Client: The target is the Lar family restriction alleviation protein from Burkholderia cepacia complex.
Target sequence: MEAKKKASLIVEDAAPCPTCGKLPETIKGRSYWMTRCATQHIFPVTGHPMKTKREAIQEWNNAYKAT
Starting binder sequence: SAFLRRLERMGLLRRVVRKTIKLAPTESDKTILKIVLADVLRIAKKNGASDEEIDMALFYMEHKVEDNIKAVKRQLAKEAKAANQ

Modelled complex:
């Protein structure tokens, strides 16, 4: 059954960080949202900022989910 | 964001890491962050960034730089401990 995906059409859960496997955080600045790995990597793992929280999660997933 | 992709192709992150390594032995985290973000701002302006693109770039880079500073200083502390006989 596919019941656990019924909310995914509007808000997509962020994929785990490809480097450490932990779930990222999504934070807001003044005008933009960004999803980033909270683990302090030498080369930080971050999606590009987007105007909305939903877009920031999607941008992270686009960058890292289908490795 | 096409603007951030362009800055990254120019090697912005490598420039940030190199600068952090140079400053980390003697400067506080706050000072390094200030200096490195000033470079990001200067580079963004030189490349024709709008005020909105600058705001976005600083938001993006501030968190990357913060993480990078901590990681670099952790590495330097390991090296200093290993060298301390």
């Amino acid at each position: 059954m596919e019941a656990k995906k019924k909310a995914s059409l509007i808000v997509e859960d962020a994929a785990p960080c490809p480097t450490c496997g932990k779930l990222p955080e999504t934070i807001k600045g003044r005008s933009y949202w960004m999803t980033r790995c909270a683990t302090q990597h030498i080369f930080p793992v971050t999606g590009h900022p987007m105007k909305t929280k939903r877009e920031a999660i999607q941008e992270w997933n686009n960058a890292y989910k289908a490795t | 964001s096409a603007f951030l992709r362009r800055l990254e192709r120019m090697g912005l992150l490598r420039r940030v890491v190199r600068k952090t390594i140079k400053l980390a032995p003697t400067e506080s985290d706050k000072t390094i962050l200030k200096i490195v973000l000033a470079d990001v701002l200067r580079i963004a302006k030189k490349n024709g960034a709008s005020d909105e693109e600058i705001d976005m770039a600083l938001f993006y880079m501030e968190h990357k730089v913060e993480d990078n500073i901590k990681a670099v200083k952790r590495q330097l502390a390991k090296e200093a401990k290993a060298a301390n006989q």
Every effect discussed here is read from how a structure prediction model scores the computed interface, and no experiment has confirmed any of it. The first substitution is A57S, on the binder's helix 4. What does Ala57 do in the parent, and what happens with serine there?

Consultant: Ala57 has no steady contact with the target. Even so, predicted affinity falls sharply with Ser57, and the model no longer places the binder with confidence. The contacts don't explain so large a drop. The parent keeps Ala57.

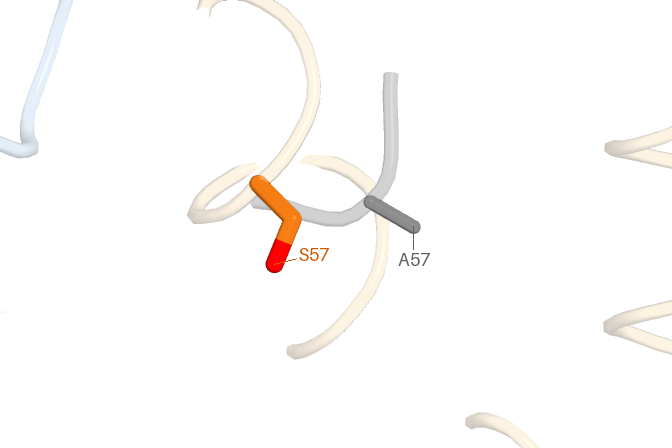
Close-up of A57S laid onto the earlier design's pose, with the old side chain in gray and the new one in orange; target residues would be blue, but none is close enough to be drawn. The close-ups each come from a single predicted structure, whose polar contacts are dashed; the text goes by what most predictions agree on, which may be fewer bonds.

Client: Now E52L, also on helix 4. Glu52 only grazes the target's Tyr32. Does a greasy side chain do better there?

Consultant: No, E52L underperforms the parent in silico, by a clear margin though not a drastic one. Leu52 makes only light contact with target Ser31 and Tyr32. A likely reason is that the swap gives up a negative charge and gains no real packing in return. Glu52 stays.

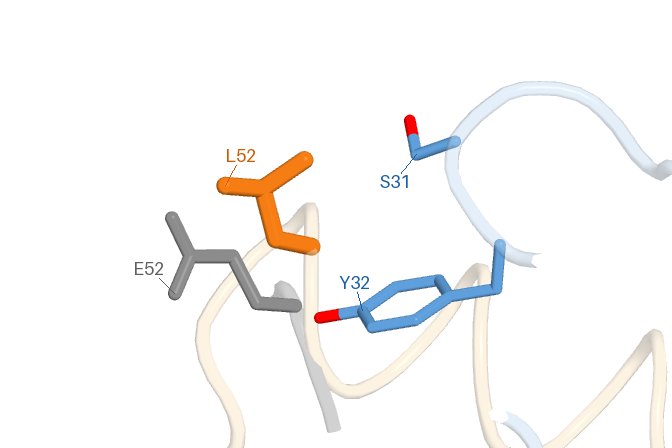
Close-up of E52L, with target residues Ser31 and Tyr32.

Client: On helix 1, Leu4 packs against the target's His48 and Pro49. The next substitution is L4E. How does glutamate fare?

Consultant: Predicted affinity is far lower, and the modelled complex loses its confident arrangement, so no new contacts can be read from it. Glutamate probably suits this spot poorly because it puts a charge where an oily side chain was covering a proline. The parent is unchanged.

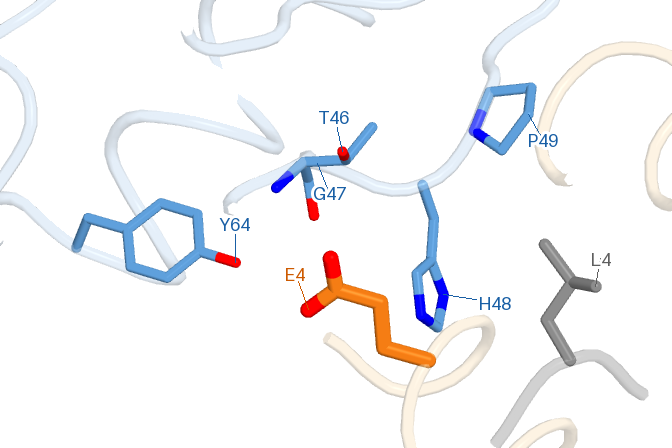
Close-up of L4E laid onto the earlier design's pose, with target residues Thr46, Gly47, His48, Pro49 and Tyr64.

Client: Next is N68E on helix 4. The side chain of Asn68 hydrogen-bonds to the target's backbone at Ile42. Can glutamate take over?

Consultant: It doesn't appear to. N68E falls far behind the parent in silico, and the model offers no trustworthy position for Glu68. Glutamate is both longer than asparagine and negatively charged, and either property may disrupt this site. Asn68 remains.

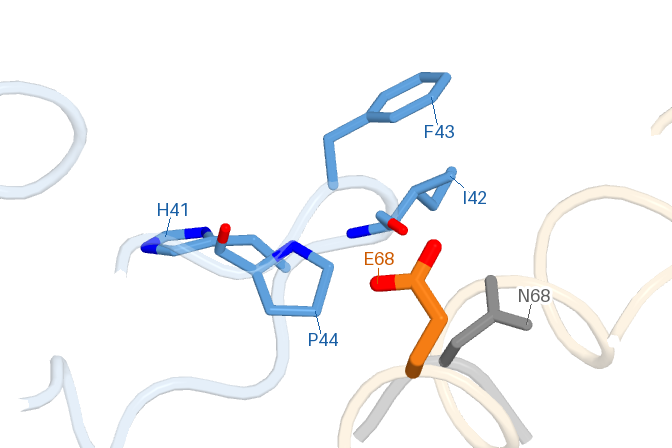
Close-up of N68E laid onto the earlier design's pose, with target residues His41, Ile42, Phe43 and Pro44.

Client: Asp55, on helix 4, sits at the edge of the target's Arg30, Ser31 and Tyr32 and touches them only lightly. The substitution is D55W. Does a large aromatic find more to hold?

Consultant: The prediction says otherwise: affinity is expected to drop heavily, and the binding arrangement becomes uncertain. Tryptophan is much bulkier than aspartate and removes a negative charge near Arg30, so size, charge or both could be to blame. The substitution is dropped.

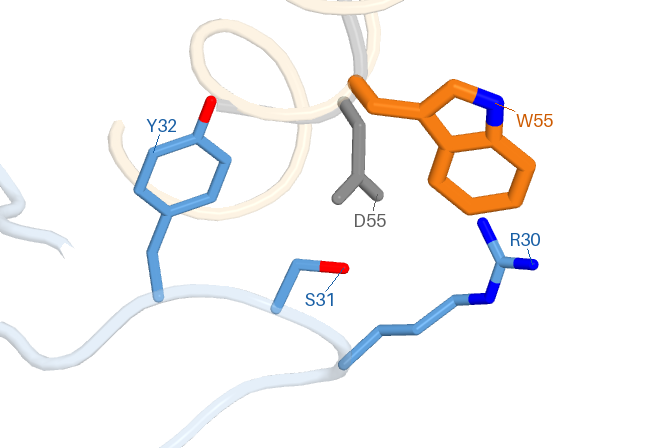
Close-up of D55W laid onto the earlier design's pose, with target residues Arg30, Ser31 and Tyr32.

Client: Further along helix 4, Lys70 packs on the target's Gln40. What does K70Q do?

Consultant: Predicted affinity falls, though less steeply than with D55W. Gln70 still packs on Gln40, and the binder's Lys64 even picks up packing on target Thr46. Nothing in these contacts accounts for the loss. Lys70 stays in the parent.

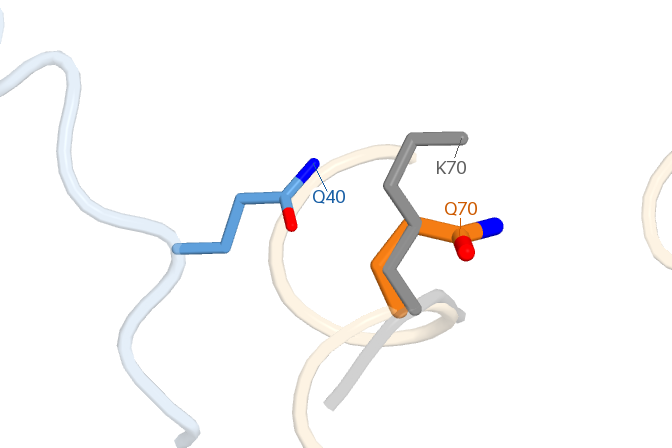
Close-up of K70Q, with target residue Gln40.

Client: Back to position 4, where the parent's Leu4 still covers target His48 and Pro49. This round tries L4Y. Is an aromatic side chain a fair replacement?

Consultant: Not according to the model. L4Y underperforms by a wide margin, again without a confident placement. Tyrosine keeps a large nonpolar ring, but it is bulkier than leucine and carries a polar hydroxyl, so it may simply not fit here. Leu4 is retained.

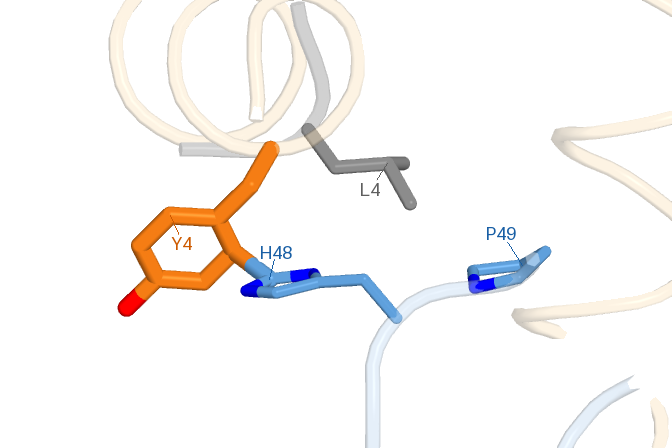
Close-up of L4Y, with target residues His48 and Pro49.

Client: This round makes two substitutions together, V17M on helix 2 and D67H on helix 4. Val17 only brushes the target's Ile42 and Phe43. Asp67 forms a salt bridge with target Arg36 and packs on Gln40 and Pro44. What does the pair do?

Consultant: The double variant outperforms the parent by a large margin in silico and becomes the new parent. Met17 now packs on Phe43. His67 hydrogen-bonds to Arg36 and to the backbone of Thr39, and packs on Arg36, Ala38, Gln40 and Pro44. The backbone of the binder's His63 also bonds to Arg36. Histidine's larger ring plausibly covers more of the target than aspartate does, but this round alone can't divide the credit between the two changes.

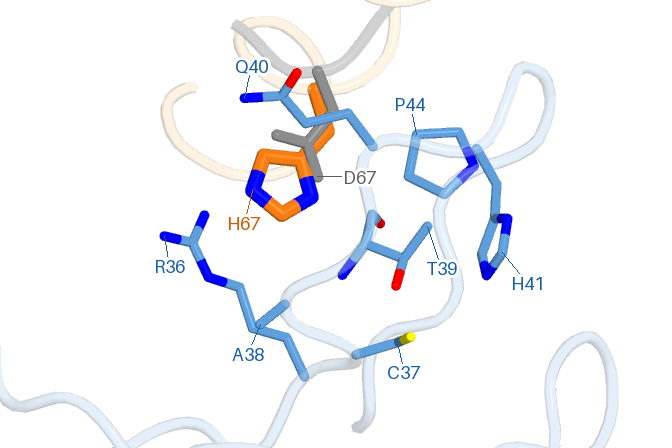
Close-up of D67H, with target residues Arg36, Cys37, Ala38, Thr39, Gln40, His41 and Pro44.

Client: With that parent, the substitution is A71W on helix 4. Ala71 packs on the target's His41 and Ile42. Would a much bigger side chain add to that?

Consultant: Predicted affinity falls a long way. Trp71 touches the same two residues, while contacts vanish elsewhere: Met17 with Phe43, Tyr60 with Met34, and the His63 backbone bond to Arg36. Tryptophan's bulk may be disturbing the fit around it. Ala71 stays.

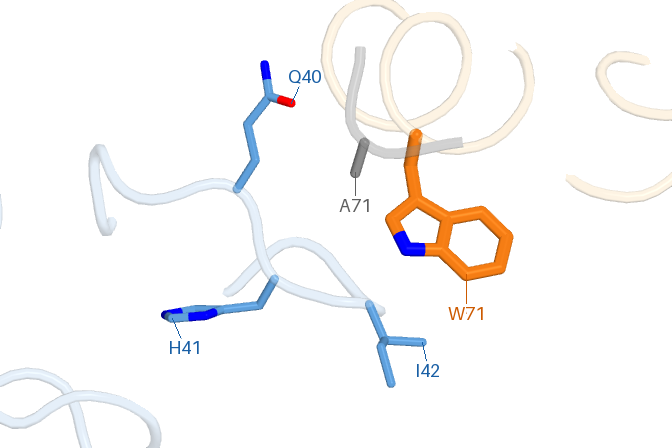
Close-up of A71W, with target residues Gln40, His41 and Ile42.

Client: Another pair, both on helix 4: D55E and E66I. Asp55 lightly touches target Arg30, Ser31 and Tyr32, and Glu66 barely reaches target Arg36. How do they do together?

Consultant: Much worse than the parent in silico, despite some local gains. Glu55 packs on Arg30 and Tyr32 and hydrogen-bonds to Ser31, through both its side chain and its backbone. Ile66 has no steady contact, and losing a negative charge near Arg36 may hurt. Bonds from Glu8 to His48 and from His63 to Arg36 also disappear, as does Tyr60's packing on Met34. Which change does the harm can't be told, and neither is kept.

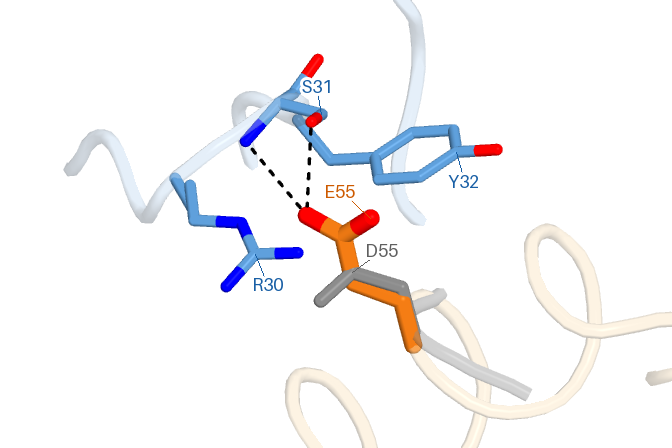
Close-up of D55E, with target residues Arg30, Ser31 and Tyr32.

Client: Now H67D, which puts aspartate back at position 67 while leaving Met17 in place. His67 currently bonds to target Arg36 and the Thr39 backbone, and packs on Arg36, Ala38, Gln40 and Pro44. Does the salt bridge make up for losing those?

Consultant: It doesn't; predicted affinity is far lower. Asp67 regains its salt bridge with Arg36 and packs on Gln40 and Pro44, but the contacts with Ala38 and Thr39 are gone. The smaller side chain probably covers too little. Since Met17 is present throughout, this round ties much of the earlier gain to His67, which stays.

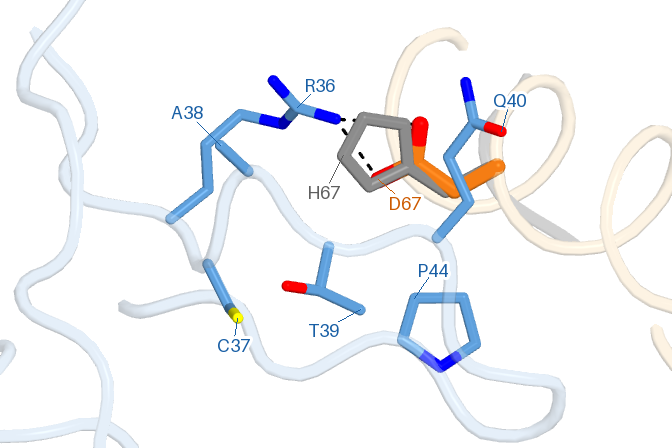
Close-up of H67D, with target residues Arg36, Cys37, Ala38, Thr39, Gln40 and Pro44.

Client: The next pair is E8R on helix 1 and E52Q on helix 4. Glu8 hydrogen-bonds to target His48. In this parent Glu52 bonds to and packs on Tyr32, and forms a salt bridge with target Lys51. What follows?

Consultant: The pair trails the parent badly in silico, and the model gives no reliable arrangement for either new residue. Both substitutions remove a negative charge, and Gln52 cannot form a salt bridge with Lys51. The two effects remain tangled, so the parent keeps both glutamates.

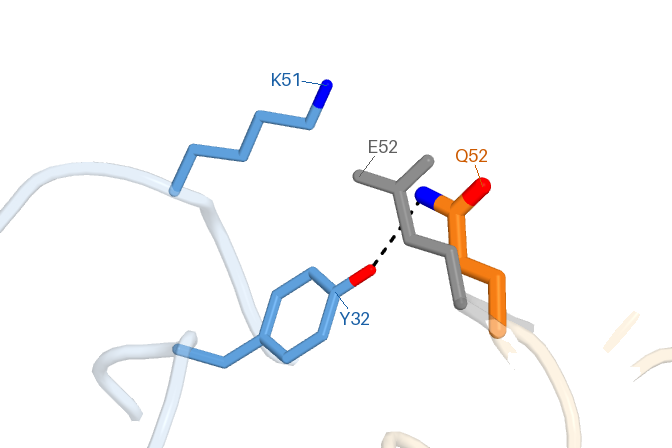
Close-up of E52Q, with target residues Tyr32 and Lys51.

Client: L4H comes together with K64Y. Leu4 packs on target His48 and Pro49. Lys64, on helix 4, hydrogen-bonds to Thr46 and the Pro44 backbone and packs on Pro44. What is the verdict?

Consultant: Predicted affinity is lower, by a moderate step. His4 barely meets Thr46, so the cover over His48 and Pro49 is lost, which may well matter. Tyr64 still packs on Pro44. Tyr60 gains a bond to Thr46, but Glu8 loses its bond to His48. The round can't say how Tyr64 would do alone, and the parent stands.

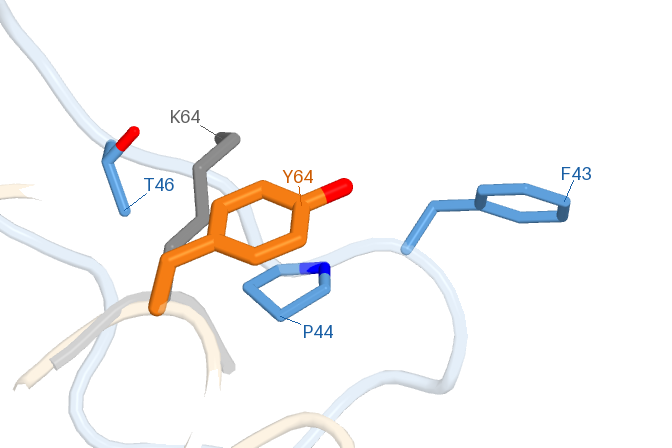
Close-up of K64Y, with target residues Phe43, Pro44 and Thr46.

Client: Tyr60, in the middle of helix 4, packs on the target's Met34, His48 and Pro49. The substitution is Y60V. Is a smaller greasy side chain enough?

Consultant: Y60V underperforms in silico, clearly but not drastically. Val60 reaches only Pro49, probably because it is too small to cover the rest. Arg5's salt bridge with target Glu59 and Glu8's bond to His48 are lost as well. Tyr60 stays.

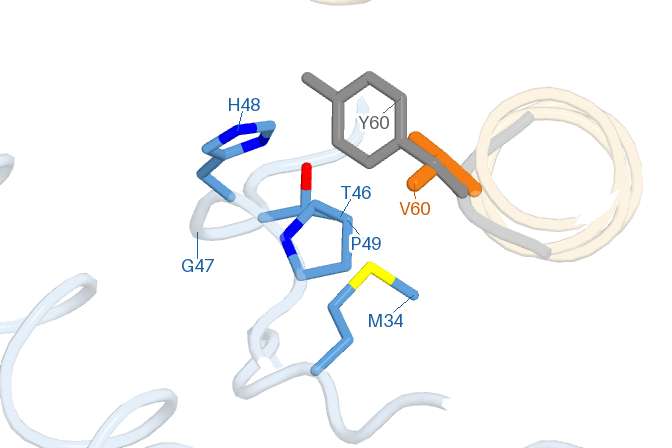
Close-up of Y60V, with target residues Met34, Thr46, Gly47, His48 and Pro49.

Client: E8A and A71R are made together. Glu8 bonds to target His48, and Ala71 packs on target His41 and Ile42. What is predicted?

Consultant: A steep fall in affinity, with no dependable placement for either side chain. Ala8 cannot replace the glutamate's hydrogen bond, and Arg71 brings both bulk and charge to a snug position. Either could be responsible. The parent is unchanged.

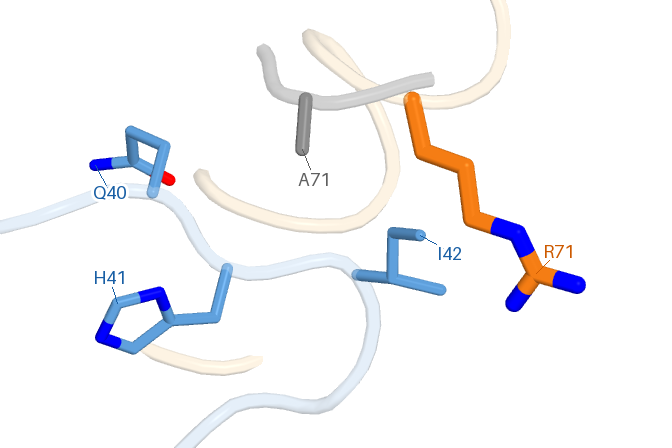
Close-up of A71R, with target residues Gln40, His41 and Ile42.

Client: K64F changes position 64 on its own. Lys64 has its hydrogen bonds to target Thr46 and the Pro44 backbone, plus packing on Pro44. What does phenylalanine do?

Consultant: Predicted affinity rises, and K64F joins the parent. Phe64 packs on Phe43 and Pro44, and Met17 now reaches Ile42 too. The lysine's hydrogen bonds go, along with the His63 backbone bond to Arg36. A nonpolar aromatic side chain seems to suit this greasy patch better than a charged one.

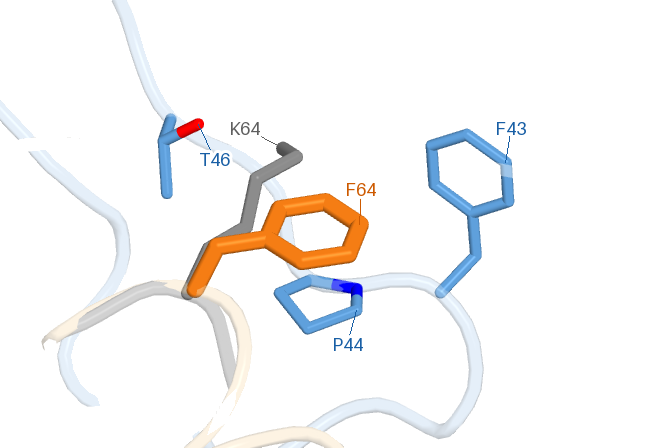
Close-up of K64F, with target residues Phe43, Pro44 and Thr46.

Client: On helix 2, Leu13 packs on the target's Phe43. The substitution is L13K. What does trading it for lysine do?

Consultant: L13K outperforms the parent in silico and is carried forward. Lys13 itself barely touches Thr46, and the packing on Phe43 is gone. Elsewhere, Tyr60 gains a hydrogen bond to Thr46 and His63's backbone bond to Arg36 returns, while Glu52 stops packing on Tyr32. Those gains may help, but Lys13's own contacts don't explain the improvement.

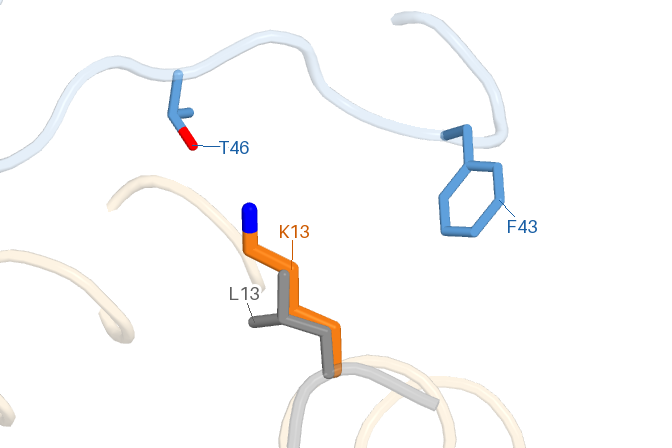
Close-up of L13K, with target residues Phe43 and Thr46.

Client: Which design is the overall best?

Consultant: The one carrying L13K, V17M, K64F and D67H. Its predicted affinity is far higher than the starting binder's, and its modelled interface is confident.
Final binder sequence: SAFLRRLERMGLKRRVMRKTIKLAPTESDKTILKIVLADVLRIAKKNGASDEEIDMALFYMEHFVEHNIKAVKRQLAKEAKAANQ

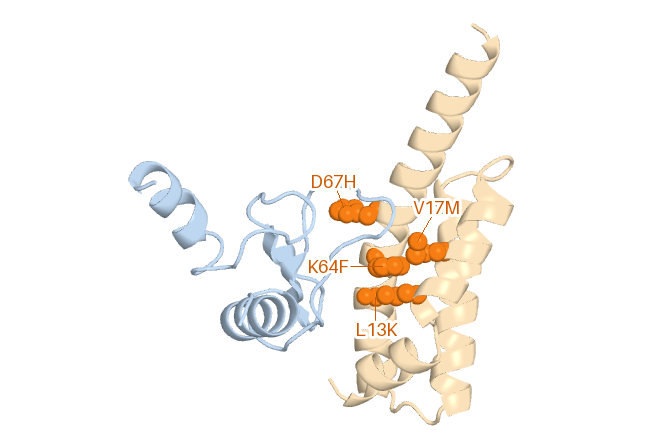
The whole final complex, with the target in pale blue, the binder in pale orange, and the side chains that differ from the start shown as orange spheres.

Client: So what does this target want from a binder?

Consultant: The predictions favor a helix 4 that carries most of the interface. Phe59 and Tyr60 supply aromatic cover over the target's Tyr32, Met34 and Pro49, and shrinking Tyr60 costs predicted affinity. Position 64 favors phenylalanine over lysine, against Phe43 and Pro44. Position 67 favors histidine over aspartate, beside Arg36 and Gln40. Asn68 is best left to bond with the Ile42 backbone, and Ala71 best left small, since tryptophan there scores far lower. On helix 1, position 4 wants leucine over His48 and Pro49; glutamate and tyrosine both fail there.

Negative charge looks useful at Glu52, near Lys51. It may also matter at Glu8 and Glu66, though those were changed only alongside other residues. Met17 likewise was never tested apart from His67. What to avoid is bulk at positions 55 and 71, and charge at positions 4 and 68. Ala57 and Lys70 are also best left alone, though their contacts don't show why, and the benefit of Lys13 is just as poorly explained.